The target is a multi-ubiquitin domain-containing protein from Hyphomicrobiales.

Target sequence: MSRSSLPPVAALLDRGKTMAEKHESKLIINKKEYEWPQRVITGTEIKVLANSPADWVVNEIVPGPGGDPEISNDQKVDLDQQSEPKGIKRFTTRKATTSPGAA

Starting nanobody, numbered sequentially along the chain: EVQLVESGGGVVQPGGSLRLSCAASGSVGRILVMAWYRQAPGKQRELVALILSNGLTDSADSVKGRFTISRVNAKDTVYLQMNSLRPEDTALYYCYMTFGRRGGSKSYWGQGTLVTVSS

Folding the sequences together gives this model.
Amino acid sequence: MSRSSLPPVAALLDRGKTMAEKHESKLIINKKEYEWPQRVITGTEIKVLANSPADWVVNEIVPGPGGDPEISNDQKVDLDQQSEPKGIKRFTTRKATTSPGAA
Amino acid sequence: EVQLVESGGGVVQPGGSLRLSCAASGSVGRILVMAWYRQAPGKQRELVALILSNGLTDSADSVKGRFTISRVNAKDTVYLQMNSLRPEDTALYYCYMTFGRRGGSKSYWGQGTLVTVSS
């Protein structure tokens, strides 16, 4: 179900009083939409959701010029849609690039 | 459609133990996340513990060292072992599971099982 608009505060409180609130975060990995049980996710957890190997690289797709930052395995990302960048956060996972100059 | 069935809730004295279980039926696809949430009357729902498909676990600070989440290999079943129970652990406990689907994932919630910790 899409939550493109929020109900009034009173309606949310009424639903919370009559039944358990069910909240999960949403994120997009490799153009697919996933649900996550917390507001915060790590790079490792992103790879588990996407069924990506542990040694793959995670990047967050951010708006604007410049590169997409890498999310390390233990780095925490806030999935709240009001956090920057606003909206559902987007990620990619891909094989690490092997550089001939890396030592 | 996936259905989650919780069991194991009940009334227990402080210091006691309970084991909650949750089994998925009708499931298709890979289970990505299994978790337990709880909600006490008048409070916000909170995550208690989760276990990922790769076996990694995490839990709320308030239950660390007392609650252990685990899964049974080859089954769509998750457990919550609750030890050293306290009155503040009294809540409706919900099972949550996320399954892989074409286009991403889909999550499901159980109906909840009540845990009451009182003398």
């Amino acid at each position: 179900m899409s939550r493109s608009s929020l109900p009034p505060v009173a309606a949310l409180l009424d639903r919370g009083k009559t039944m358990a609130e069910k909240h999960e975060s949403k994120l997009i990995i490799n153009k697919k939409e996933y649900e996550w049980p917390q507001r915060v996710i790590t790079g490792t957890e992103i790879k588990v959701l996407a069924n990506s190997p542990a040694d793959w690289v995670v990047n967050e797709i951010v708006p604007g010029p410049g590169g997409d930052p890498e999310i390390s395995n233990d780095q925490k990302v806030d999935l709240d849609q009001q956090s920057e960048p606003k909206g559902i956060k987007r990620f990619t996972t891909r094989k690490a690039t092997t550089s001939p100059g890396a030592a | 459609e996936v259905q989650l069935v919780e069991s194991g809730g009940g009334v227990v004295q402080p210091g006691g133990s309970l084991r909650l279980s949750c089994a998925a039926s009708g499931s298709v696809g890979r289970i990505l996340v299994m978790a337990w949430y709880r909600q006490a009357p008048g409070k916000q729902r909170e995550l208690v513990a989760l276990i990922l498909s790769n076996g990694l676990t995490d839990s709320a600070d308030s239950v660390k060292g007392r609650f252990t989440i685990s899964r049974v290999n080859a089954k769509d079943t998750v457990y919550l072992q609750m030890n050293s129970l306290r009155p503040e652990d009294t809540a409706l406990y919900y099972c949550y599971m996320t399954f892989g689907r074409r286009g991403g994932s889909k999550s499901y919630w159980g109906q909840g099982t009540l845990v009451t910790v009182s003398s």

All structures and binding effects here are computed predictions, not measurements.

In the L50I/G103F variant, predicted recognition of the target is poorer. Position 50 in CDR2 trades its contact with target Q38 for one with W36, and the nanobody settles a little differently. In CDR3, F103 keeps glycine's backbone hydrogen bond to target E33, but its ring adds no contact. Either swap could be responsible.

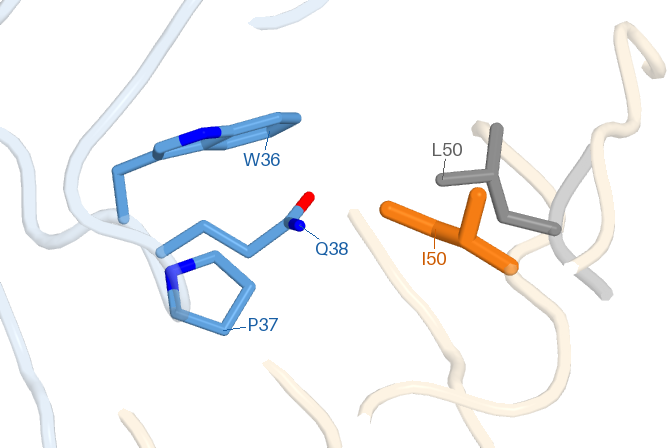
L50I near target W36, P37 and Q38, with the old side chain gray, the new one orange and target residues blue. Here and below, any dashes link polar atoms that lie close in one sampled model; a bond that most other predictions lack is treated as absent in the text.

L32P/N54Y: a much worse binder, by prediction. L32 in CDR1 lies against target Y34 and L49, while proline reaches only L49, probably leaving that hydrophobic patch less covered. Y54 in CDR2 touches target V48 just as asparagine did, so its bulk earns no new partner.

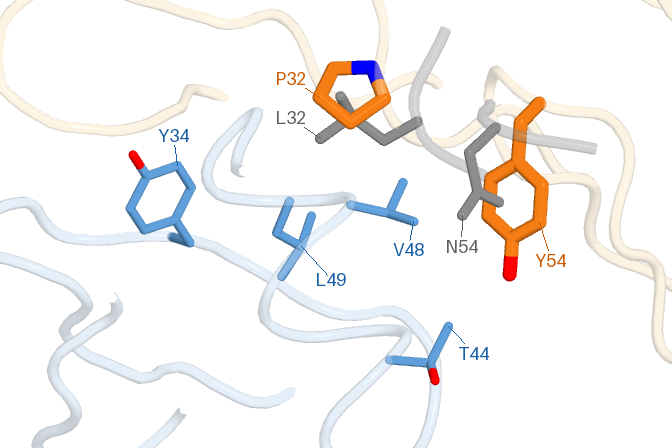
L32P/N54Y with target Y34, T44, V48 and L49.

In the R30Q/L32Y variant, modelled recognition is far poorer than in the parent sequence. The nanobody can no longer be placed reliably on the target. R30 in CDR1 only grazed target N51, so I suspect position 32, where a rigid ring may not fit the space leucine occupies by target Y34 and L49.

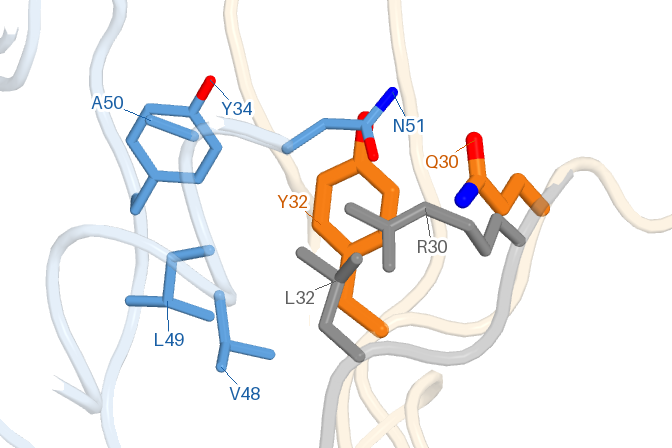
R30Q/L32Y with target Y34, V48, L49 and N51.

Predicted binding strength for the L50I/K106I variant seems lower than for the parent sequence. I50 again leaves target Q38 for W36, and I106 in CDR3 loses lysine's faint contact with target E35. Isoleucine branches closer to the backbone than leucine, which may nudge the interface out of position, though neither design tests L50I alone.

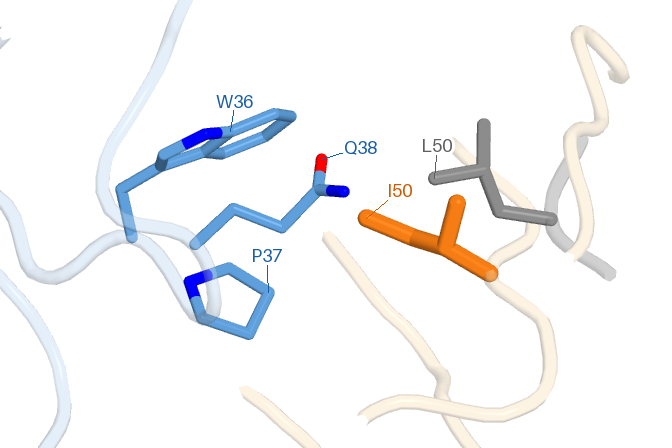
L50I beside target W36, P37 and Q38.

I'd call L52N a heavy loser for predicted binding. L52 in CDR2 nestles among target W36, E45 and V48, and with asparagine there is no convincing complex. This single swap suggests the site needs a hydrophobic side chain, since a polar amide gains little against tryptophan and valine.

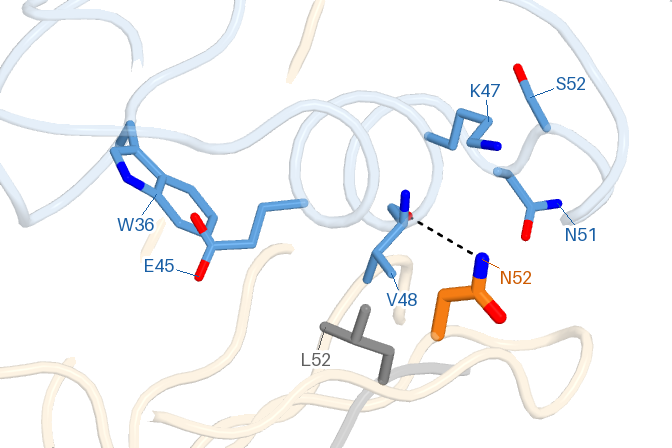
L52N among target W36, E45 and V48.

In the S105K variant, computed recognition is much poorer. S105 in CDR3 pairs its backbone with target E33, rests against Y34 and hydrogen-bonds to the backbone of E35. With lysine, no dependable binding mode emerges. A positive charge looks attractive near two glutamates, but a long side chain probably cannot fit this close to the target's strand.

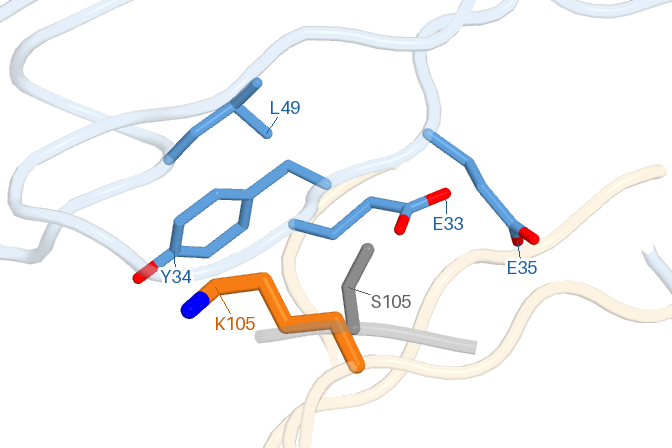
S105K laid onto the parent's pose, with target E33, Y34, E35 and L49.

G104M: a far worse binder in the model. G104 only brushes target K32, E33 and Y34, yet methionine leaves the docking uncertain. Glycine sits between two binder residues that bond to the target's backbone, and its tiny size or flexibility may be what lets both get close.

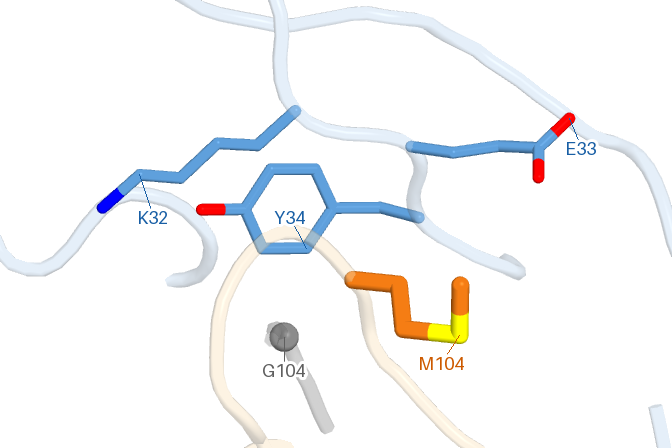
G104M next to target K32, E33 and Y34.

In the L32Y/S53R variant, predicted recognition falls far below that of the parent sequence. No trustworthy complex forms to replace L32's contacts with target Y34 and L49, or the light touch of CDR2's S53 on target V48. Tyrosine at 32 has accompanied this result before, so the design says little about arginine at 53.

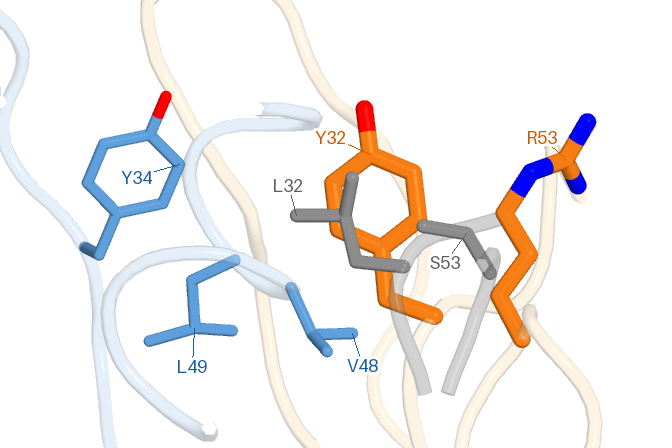
L32Y/S53R with target Y34, V48 and L49.

Binding strength for the G103S variant is predicted to be higher than for the parent sequence. Serine keeps the backbone hydrogen bond to target E33, and the nanobody adjusts its seating. The contacts don't explain the gain, though serine is less flexible than glycine and may steady the loop without adding much bulk. G103S joins the parent sequence.

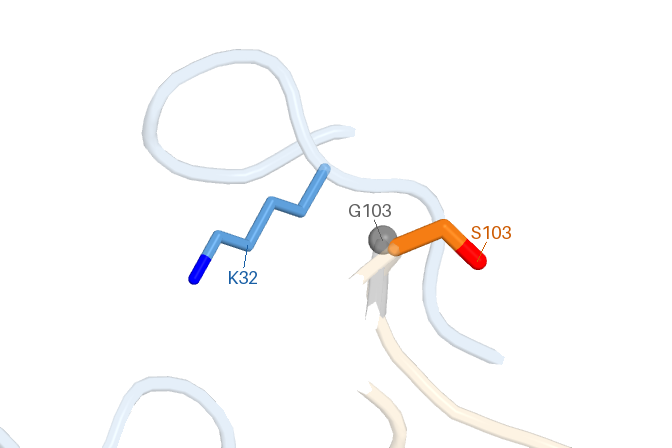
G103S near target K32.

I'd call R102K/G104L a big loser for modelled binding. R102 in CDR3 only skimmed target K32, and G104 skimmed K32, E33 and Y34. The variant has no clear placement. Lysine preserves the charge at 102, so the likelier cause is a large side chain at 104, echoing methionine there.

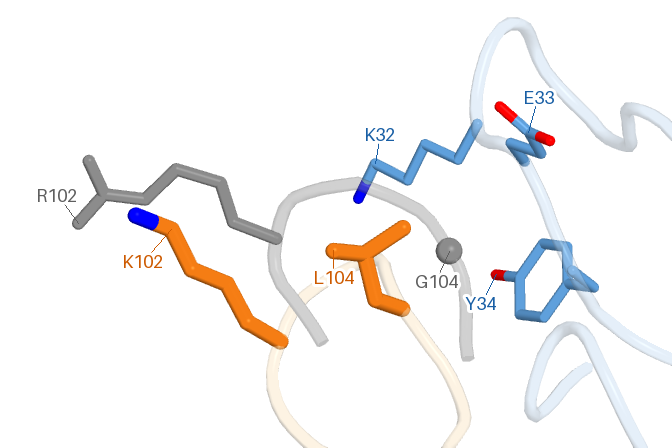
R102K/G104L with target K32, E33 and Y34.

In the L52M/D58N variant, predicted recognition is better. M52 keeps leucine's contacts with target W36, E45 and V48 and also reaches L49, as suits a longer, flexible hydrophobic chain. In CDR2, D58 was only just touching target Q38, whereas N58 hydrogen-bonds to it. The binder's L50 also picks up target W36 as the nanobody resettles. The swaps can't be credited separately, and both are carried forward.

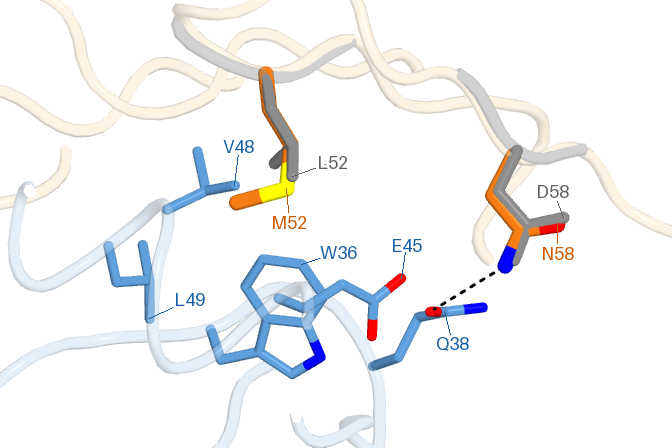
L52M/D58N with target W36, Q38, E45, V48 and L49, the old binder laid onto the new pose.

L56H/S105W: a much weaker predicted binder. The model finds no reliable arrangement for the pair. L56 in CDR2 had only marginal contact with target T44 and E45, while S105 was tightly engaged with target E33, Y34 and E35. Crowding by tryptophan is the more plausible explanation.

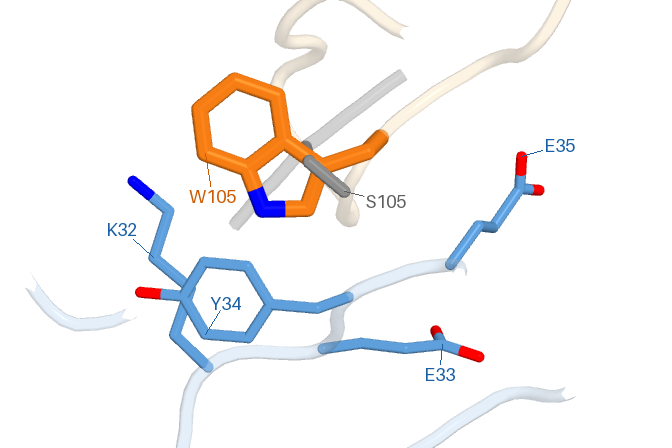
S105W against target K32, E33, Y34 and E35.

In the L32F variant, computed recognition is far poorer than in the parent sequence. The parent's L32 leans on target Y34, and phenylalanine leaves the binding mode unresolved. This swap stands alone and is still hydrophobic, so shape seems to matter here. It also suggests that tyrosine's trouble went beyond its hydroxyl.

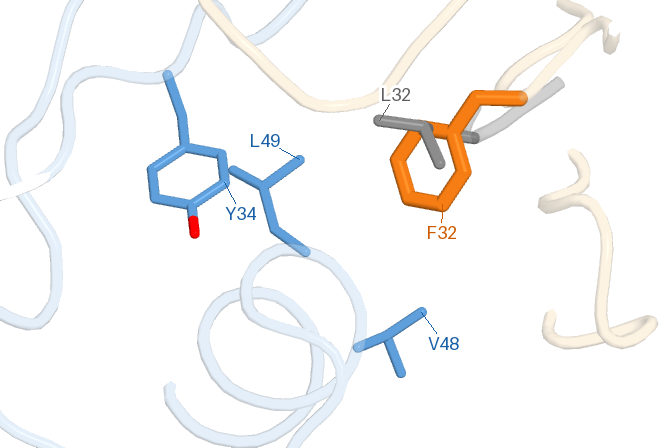
L32F near target Y34, V48 and L49.

Predicted binding strength for the A35Y/S105L variant seems much lower than for the parent sequence. The nanobody docks in a different way altogether. Y35 at the end of CDR1 contacts and hydrogen-bonds to target E45, where alanine had no consistent partner. L105, however, abandons target E33, Y34 and E35 for Q38. The new bond apparently cannot make up for losing the strand pairing.

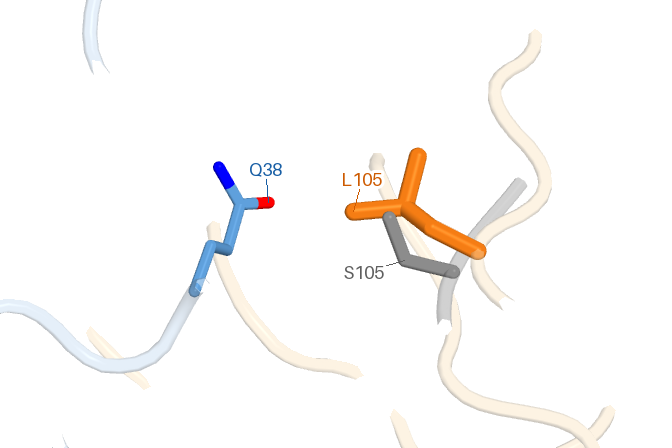
S105L with target Q38, the old binder laid onto the new pose.

I'd call S105Y/S107R a major loser for predicted binding. In CDR3, R107 forms a salt bridge with target E35, replacing serine's hydrogen bonds to E24 and E35. Y105 lies along target E33, Y34 and E35 but makes none of serine's hydrogen bonds. The binder's S103 also loses its bond to target E33, and framework Y37 lets go of target P37. The added bulk seems to pry the interface apart.

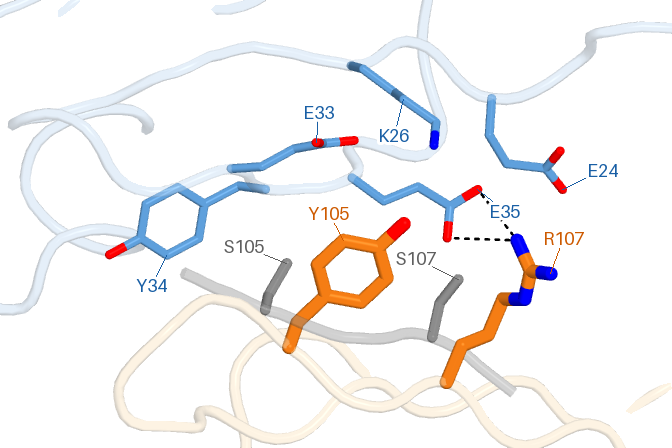
S105Y/S107R with target E24, E33, Y34 and E35.

In the S105Q variant, modelled recognition is much poorer. Glutamine still touches target Y34 and bonds to the backbone of E35, and the binder's Y96 gains a hydrogen bond to E35. But the backbone pairing between position 105 and target E33 is gone. Even a neutral, polar replacement fares badly, which points to serine's small size.

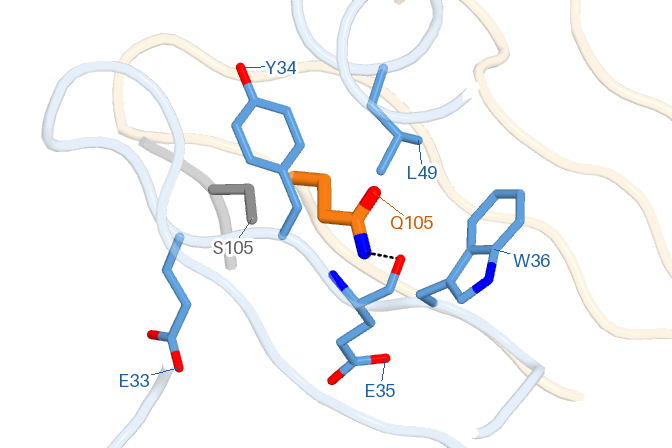
S105Q beside target E33, Y34, E35 and W36.

R30K/S53H: a better binder, by prediction. K30 has less contact with target N51 than arginine had. H53 turns serine's glancing touch on target V48 into real packing, plus a hydrogen bond to its backbone. Histidine offers both a flat surface and a hydrogen-bonding nitrogen, making it the likelier contributor, although it isn't tested alone. Both swaps are kept.

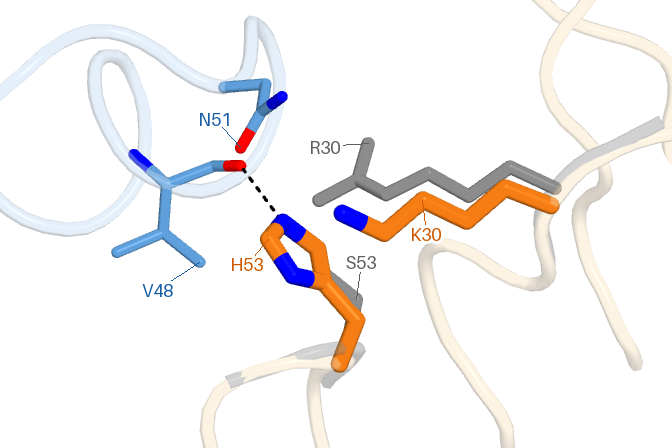
R30K/S53H with target V48 and N51.

The best design overall carries R30K/L52M/S53H/D58N/G103S. It is predicted to bind far better than the starting nanobody, with a confidently modelled interface.

Final sequence: EVQLVESGGGVVQPGGSLRLSCAASGSVGKILVMAWYRQAPGKQRELVALIMHNGLTNSADSVKGRFTISRVNAKDTVYLQMNSLRPEDTALYYCYMTFGRRSGSKSYWGQGTLVTVSS

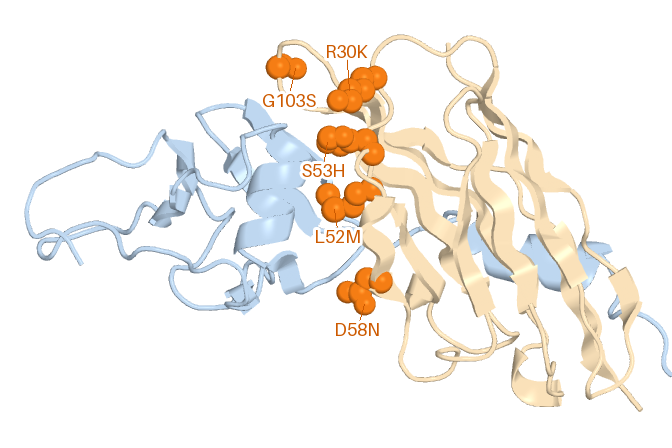
The whole final complex, with the target pale blue, the binder pale orange and side chains that differ from the start as orange spheres.

So what does this target want? The predictions favor a CDR3 that lies close along the target's E33 to E35 strand. The binder's S103 and S105 pair with the backbone of E33, with glycine between them at 104, and S107 engages target E24 and E35. Keep this stretch small. Every design with a larger residue at 104 or 105 fares far worse, even when it gains a salt bridge or hydrogen bond elsewhere.

They also favor flexible hydrophobic side chains over target Y34, W36, V48 and L49. That means leucine at binder position 32, avoiding aromatic rings and probably proline, and methionine or leucine at 52, avoiding asparagine. Leucine looks safer than isoleucine at 50. At the edge of this patch, histidine at 53 can both cover target V48 and bond to its backbone. Asparagine at 58 is less certain, as its bond to target Q38 does not persist in the final model.

Finally, the binder's V33, Y37, L47 and Y96 surround target W36, P37 and Q38, with Y37 bonding to the backbone of P37. None of these is swapped here, so their tolerance is unknown, but the best predicted complex keeps them all in contact.